Antibody Fv variants against a bacterial NifU domain protein

The target is a bacterial NIF system FeS cluster assembly NifU C-terminal domain-containing protein: MTQAWDDLPPTREAVESWLDQIRPALVADGGNVELNVVDRDGTVRIALEGACTDCPTRLATLRPGIEEPLREALAGIPAVIAVDS

The starting Fv, with heavy chain (HC) and light chain (LC) each numbered sequentially: VH: EVQLVESGPALVKPTQTLTLTCSFSGFSLSTDGENVSWIRQPPGKALEWLALIYRRSGRDYITYSSSLKTRLTISKDTSKSQVVLTMTNMDPVDTATYYCARAIPLSPYVFSGLDLWGRGTLVTVSS VL: QPVLTQPPSASGTPGQRVTISCSGSSSIIGVNLISWYQQVPGTAPKLLIYGNRRRPSGVPDRFSGSKSATSASLAISGLQSEDEADYYCAAWDNGLNPYVVFGGGTKLTVL

Co-folded model of the target and the binder:
Amino acid sequence: MTQAWDDLPPTREAVESWLDQIRPALVADGGNVELNVVDRDGTVRIALEGACTDCPTRLATLRPGIEEPLREALAGIPAVIAVDS
Amino acid sequence: EVQLVESGPALVKPTQTLTLTCSFSGFSLSTDGENVSWIRQPPGKALEWLALIYRRSGRDYITYSSSLKTRLTISKDTSKSQVVLTMTNMDPVDTATYYCARAIPLSPYVFSGLDLWGRGTLVTVSS
Amino acid sequence: QPVLTQPPSASGTPGQRVTISCSGSSSIIGVNLISWYQQVPGTAPKLLIYGNRRRPSGVPDRFSGSKSATSASLAISGLQSEDEADYYCAAWDNGLNPYVVFGGGTKLTVL
Repeated sequence: MTQAWDDLPPTREAVESWLDQIRPALVADGGNVELNVVDRDGTVRIALEGACTDCPTRLATLRPGIEEPLREALAGIPAVIAVDS
Repeated sequence: EVQLVESGPALVKPTQTLTLTCSFSGFSLSTDGENVSWIRQPPGKALEWLALIYRRSGRDYITYSSSLKTRLTISKDTSKSQVVLTMTNMDPVDTATYYCARAIPLSPYVFSGLDLWGRGTLVTVSS
Repeated sequence: QPVLTQPPSASGTPGQRVTISCSGSSSIIGVNLISWYQQVPGTAPKLLIYGNRRRPSGVPDRFSGSKSATSASLAISGLQSEDEADYYCAAWDNGLNPYVVFGGGTKLTVL
């Protein structure tokens, strides 16, 4: 079996580095994201946090707004799963 | 149809302030993720990004090129569907075609390609 | 200011596959979304590739993008004479103060 370099799962460090790029803006908007784990298959598990108690839809907006760009930016991520929502 | 059109003077004297207007249609700067950038290109040279105005979480934000930020101001008028760039203390090296453009927002936190460009307006800085 | 480096020129013959590179640091290329633009002289740039590998509507699938940790590539298969143009890569640095950096451009000649 031959696997292209861009099919390899990302390291935890690569995912954390990407999240850190956007985290200051997330925090400024009253949210946050924590990396739980990067599985062996590349599945990324994240915890999304919202500080705005009066805007429950903010978490729903943050979730898809992080997952698609993360998968586009880093190769080898078959899924992004939110844990402990 | 979604469009961007630049307008402003074709000729500016050294030390004067340049004011450029980007008139847009088919989208609004009142929705999260919507944005306008200014980019310039001196004749025969590479593209250079200047400034961005965008909307995130119900608020407007601005970023300027670090090398030019003391000379640049960007603002918007949503009622006129316009974005305005001013650049102070113009010099002959600032002669360029100036473009306004819009980036694809994958989310309000992540931009990608500039999918819509105006036709550009040539600004010559000469005595 | 981060730098994206492109070869100043590239060439190919009709029907060939040509690749244009865009290199930079892993902090610029590795974590950021890459886009590619075609500019025919005297015209505004046109988006060819965004999000590292996605094509906007109307861009033929013979244009493709790929990325590694320190390099991005635009590939043009089935080269045509009208592909003669300048090509720019760009990277968005996202975050609290988002901005875009352009490469220096590559002049593609179709022989």

Every structure and binding outcome here is computed, and none is measured.

The first variant combines HC R59K and LC G95S, which on this prediction would weaken binding. HC R59 originally forms a salt bridge with target D29, while LC G95 in CDR-L3 grazes target Q21, I22 and A25. Lysine keeps the charge but has less reach, and serine restricts a flexible backbone. Either could matter, but the variant has no reliable pose to inspect.

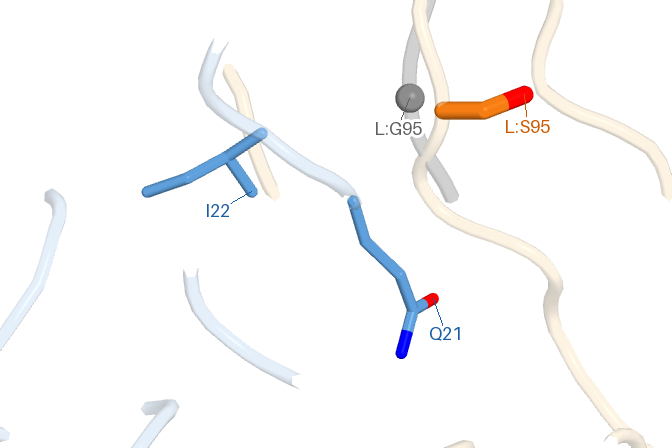
LC G95S near target Q21 and I22, with the old residue in gray, the new in orange and the target in blue. Dashes in these pictures mark polar contacts in a single prediction; the text follows the consensus of the predictions, so the two can differ.

With HC R56Y and LC G51N, the binder is predicted to bind less avidly than the starting design. HC R56 in CDR-H2 lies against target A25 and D29 and pairs with the aspartate's charge. Tyrosine still touches D29 but offers only a neutral hydrogen bond, and HC S57 loses its own bond to D29. LC N51 gains a hydrogen bond to target E72, apparently too little to compensate.

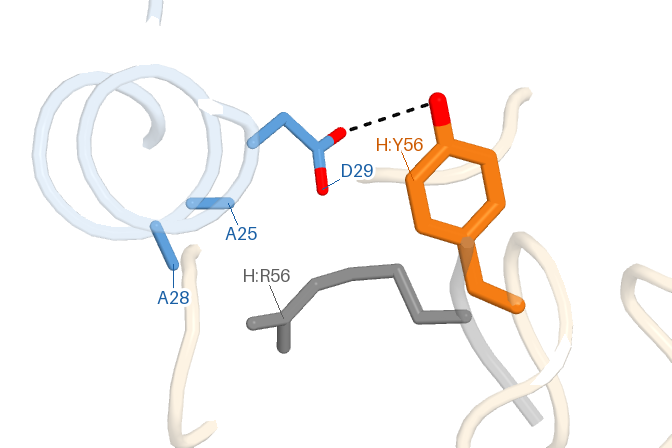
HC R56Y beside target A25, A28 and D29.

The variant with HC Y109F and LC D93N is predicted to underperform the running best, still the starting design. HC Y109 in CDR-H3 rests on target A25, L26, D29 and L62 and hydrogen bonds to D29. Phenylalanine finds packing on target I22, A25, L26 and G65 but lacks the hydroxyl for that bond. LC position 93 only brushes target Q21 either way, so the hydroxyl is the likelier loss.

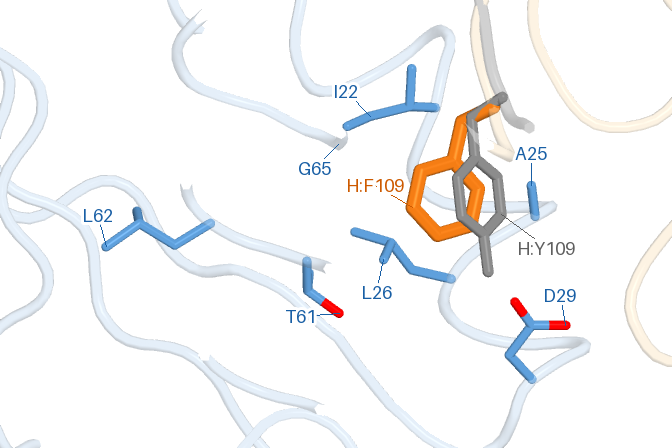
HC Y109F among target I22, A25, L26, D29 and G65.

Per the model, LC N32S with LC G51I probably boosts affinity, and this becomes the running best. In CDR-L2, isoleucine packs against target E72, which glycine hardly reached; even a glutamate has a nonpolar stem to lean on. In CDR-L1, serine gives up the asparagine's hydrogen bond to target Q21. LC L33 moves from target E72 to P69, and HC S107 and V110 lose contacts with target G65 and W18, respectively. The new packing may outweigh these losses, though neither mutation is tested alone.

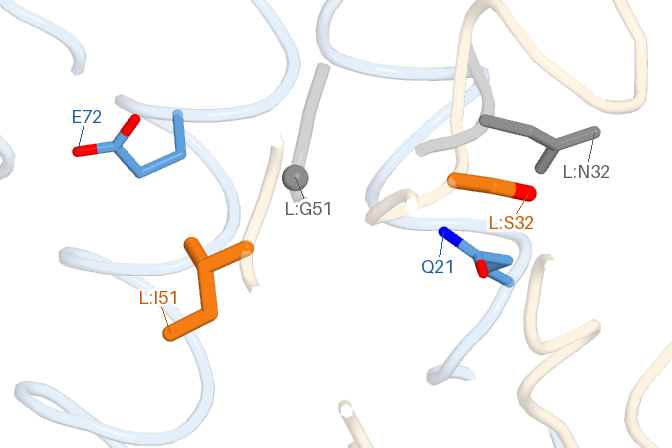
LC G51I and LC N32S with target Q21 and E72.

Adding LC V31N and LC G95Y would, on this prediction, make binding weaker. LC V31 in CDR-L1 sits on target W18, with backbone hydrogen bonds to W18 and Q21. Asparagine trades these for a bond to target S17. LC Y95 gains contact with target D20, Q21 and P24, but HC L106 and LC L33 both come off target P69. Losing hydrophobic cover on the tryptophan and proline plausibly costs more than the tyrosine adds.

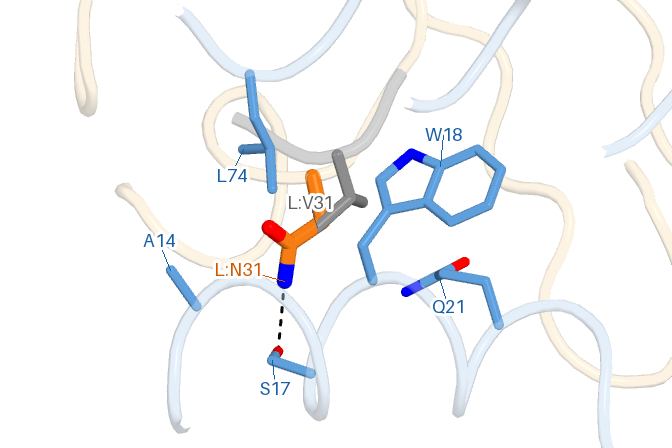
LC V31N near target S17, W18 and Q21.

With HC R56Y and LC L33Y, the binder is expected to bind far less avidly, and no dependable pose emerges. The salt bridge to target D29 is again removed, while a bulkier ring replaces the CDR-L1 leucine lying on target P69. Crowding there could compound the lost charge, but that is a guess.

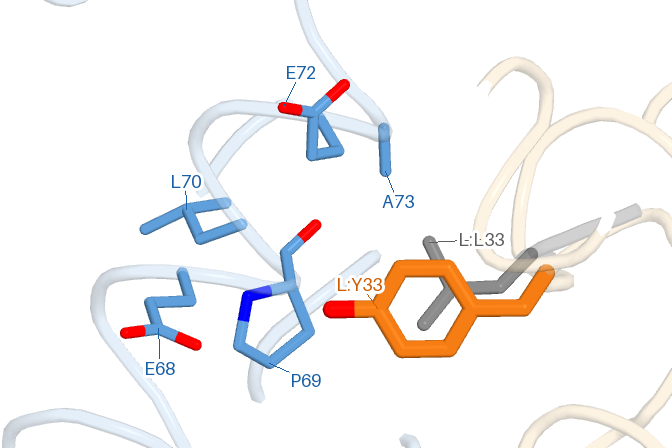
LC L33Y laid onto the earlier design's pose, near target E68, P69, E72 and A73.

The pair HC R56F and HC Y109D is predicted to fall far short of the running best, also without a trustworthy pose. Both original residues pack on target A25 and bond to D29. Phenylalanine cannot pair with that carboxylate, and aspartate would probably repel it while stripping aromatic cover from target L26.

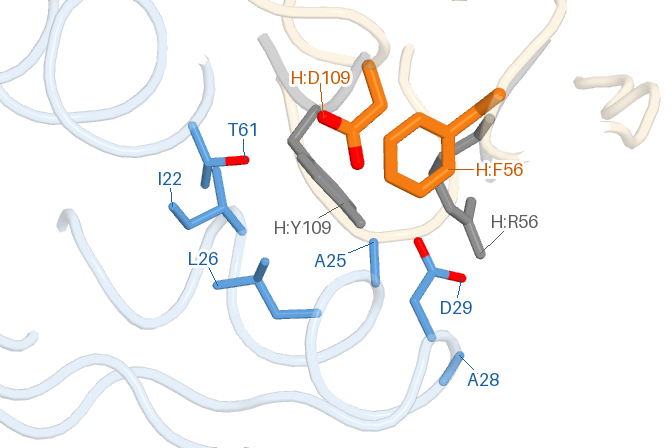
HC Y109D and HC R56F laid onto the earlier design's pose, near target A25, L26 and D29.

Per the model, HC Y109F with LC G30E probably lowers affinity. The ring still packs on target A25, L26 and D29, but the hydrogen bond to D29 is gone. LC position 30 only skims target A73 and L74, plus A14 once mutated. Y109F has now fared worse with two different peripheral partners, which strengthens the case for the hydroxyl.

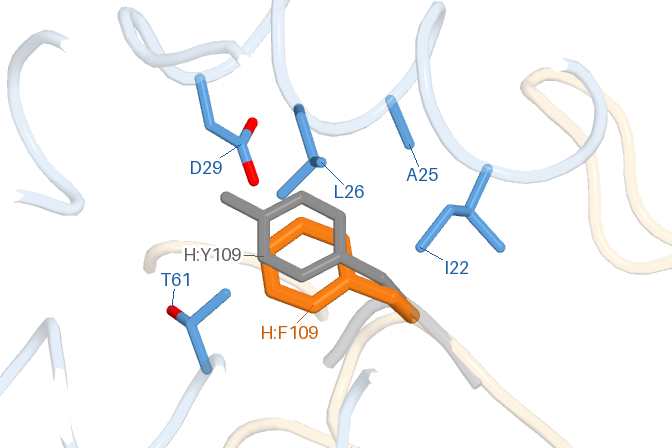
HC Y109F beside target A25, L26 and D29.

On this prediction, LC V31L alone would make binding stronger, and it joins the running best. Leucine keeps the backbone hydrogen bonds to target W18 and Q21 and extends the packing from W18 to S17 and Q21. Here the credit belongs to one mutation. A longer hydrophobic side chain seems to cover this face of the helix better, consistent with the setback when polar asparagine was tried.

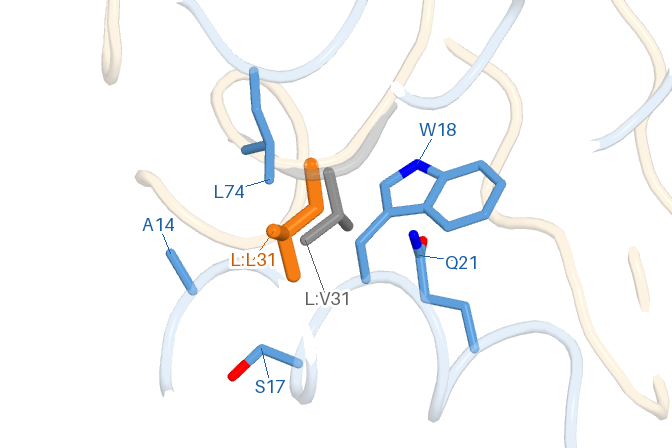
LC V31L against target S17, W18 and Q21.

With HC I104L and LC D93Q, the binder is predicted to bind more avidly, so both are carried forward. Neither position touches the target steadily before or after, so direct contacts do not explain this. Elsewhere, HC L106 gains packing on target E68 and E72, and HC S107 on G65, while LC L31 loses its backbone bonds and HC S57 its packing on target D29. CDR-H3 may be settling differently, or removing an acid may help against an acidic target.

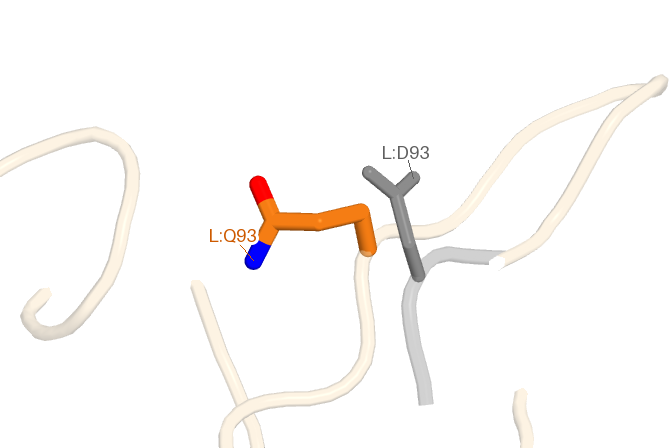
LC D93Q, with no target residue close enough to be drawn.

The variant carrying HC P108R and LC L96F is predicted to perform much like the running best, and is not kept. In CDR-L3, phenylalanine covers target P24 and A25 just as leucine does. In CDR-H3, proline grazes target P64 and G65, while arginine grazes D29, T61, L62 and G65 without forming a salt bridge. HC S107 regains a hydrogen bond to the target G65 backbone, to no evident benefit. Extra size and charge seem to achieve little without a firm partner.

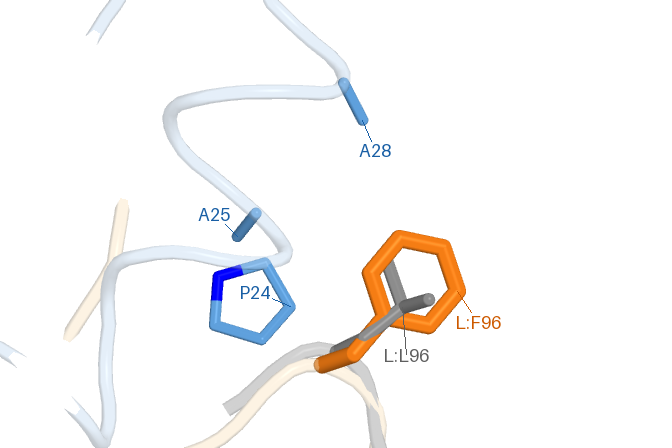
LC L96F beside target P24, A25 and A28.

Per the model, LC N94Q with LC G95F probably reduces affinity. Both CDR-L3 positions hold target Q21, asparagine through packing and a hydrogen bond, glycine through a backbone-to-backbone bond. The longer glutamine scarcely touches Q21, phenylalanine merely packs on it, and LC L31 loses contact with it too. This site appears to depend on precise loop geometry.

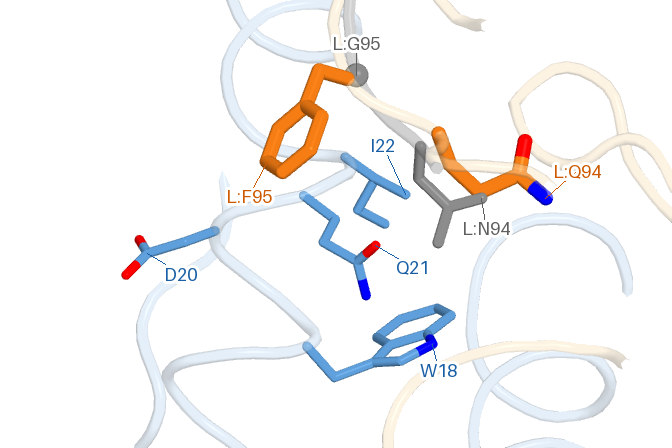
LC G95F and LC N94Q near target W18, D20, Q21 and I22.

HC R56F with LC R54P would, on this prediction, make binding much weaker. HC R56 bridges to target D29, and LC R54 in CDR-L2 by now bridges to target E68 and E72. Phenylalanine makes only glancing contact with D29, proline makes no steady contact, and HC L106 leaves both glutamates. Losing charge pairing at two acidic sites together likely explains the size of the drop.

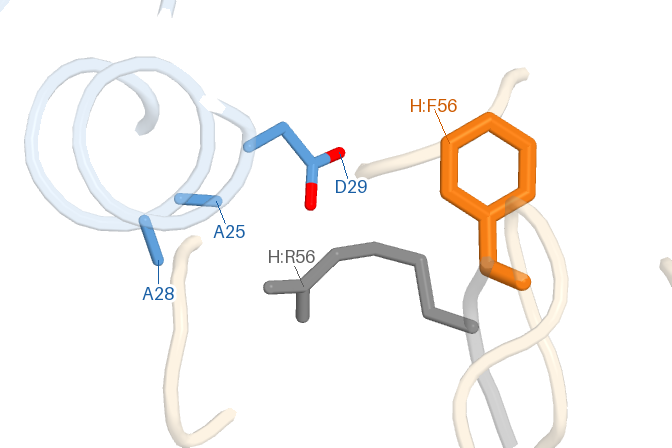
HC R56F beside target A25, A28 and D29.

With LC S27D, the binder is expected to bind about as before, and the running best stays. Serine and aspartate alike only brush target Q21 from CDR-L1, and a new contact between LC A69 and target W5 brings no clear gain. This position probably lies too far out for its charge to matter.

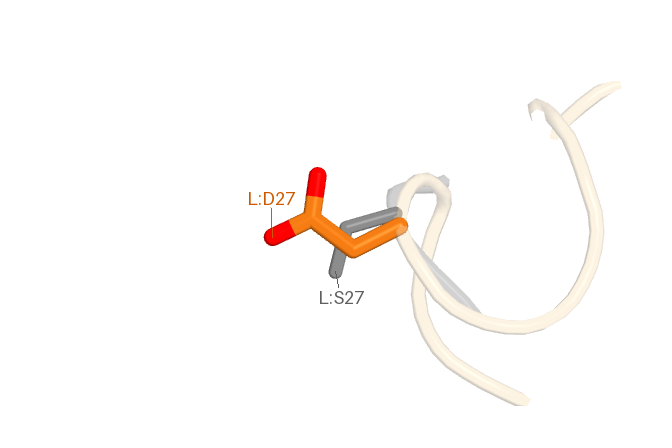
LC S27D, with no target residue close enough to be drawn.

The combination of HC R56V and HC V110A is predicted to do far worse than the running best, and yields no credible pose. Valine cannot replace the salt bridge to target D29, and alanine shortens the CDR-H3 side chain that spans target W18 and P69. Both losses could contribute.

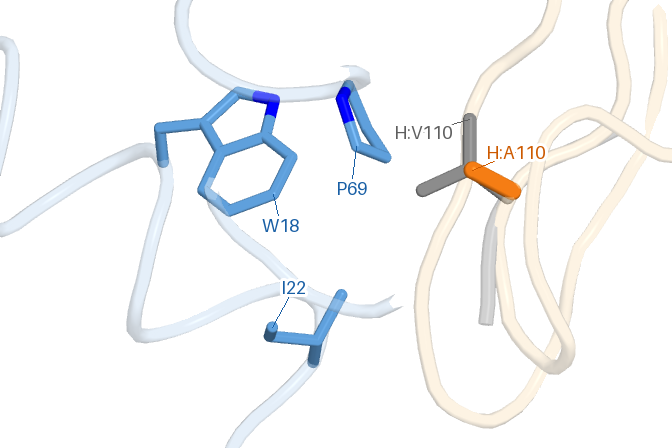
HC V110A near target W18, I22 and P69.

The best design overall carries HC I104L with LC V31L, N32S, G51I and D93Q. It is predicted to bind far better than the start, with moderate confidence in the modelled interface.

Its sequence is: VH: EVQLVESGPALVKPTQTLTLTCSFSGFSLSTDGENVSWIRQPPGKALEWLALIYRRSGRDYITYSSSLKTRLTISKDTSKSQVVLTMTNMDPVDTATYYCARALPLSPYVFSGLDLWGRGTLVTVSS VL: QPVLTQPPSASGTPGQRVTISCSGSSSIIGLSLISWYQQVPGTAPKLLIYINRRRPSGVPDRFSGSKSATSASLAISGLQSEDEADYYCAAWQNGLNPYVVFGGGTKLTVL

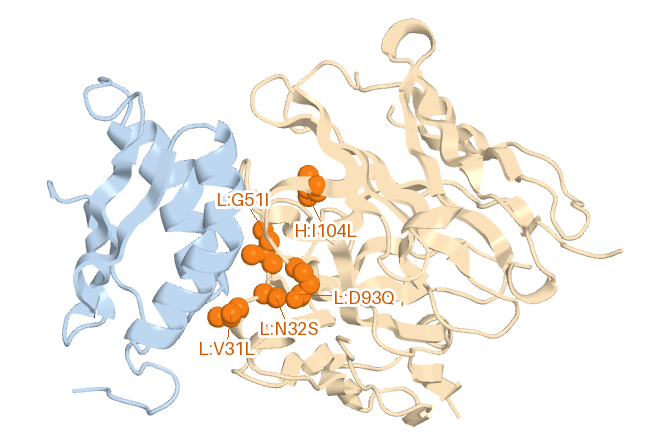
The final complex, with the target pale blue, the binder pale orange and side chains that differ from the start as orange spheres.

The predictions favor a binder that meets this target's acids with arginines and hydrogen bond donors. Target D29 is held by HC R56, S57 and Y109, and target E68 and E72 by LC R54. Every variant replacing HC R56 or Y109 fares worse, although each carries a second mutation.

They also favor nonpolar cover on the helices: the HC Y109 ring on target I22, A25 and L26, HC V110 on W18 and P69, and HC L106 on E68, P69 and E72. The light chain adds L33 and I51 at target E72, and leucine or phenylalanine at position 96 over target P24 and A25. The clearest single gain is leucine at LC 31, over target W18. Target Q21 seems best served by LC N94 and G95.

The things to avoid, on these predictions, are neutralizing the bridging arginines, removing the HC Y109 hydroxyl, putting a polar residue at LC 31, and adding a side chain at LC 95.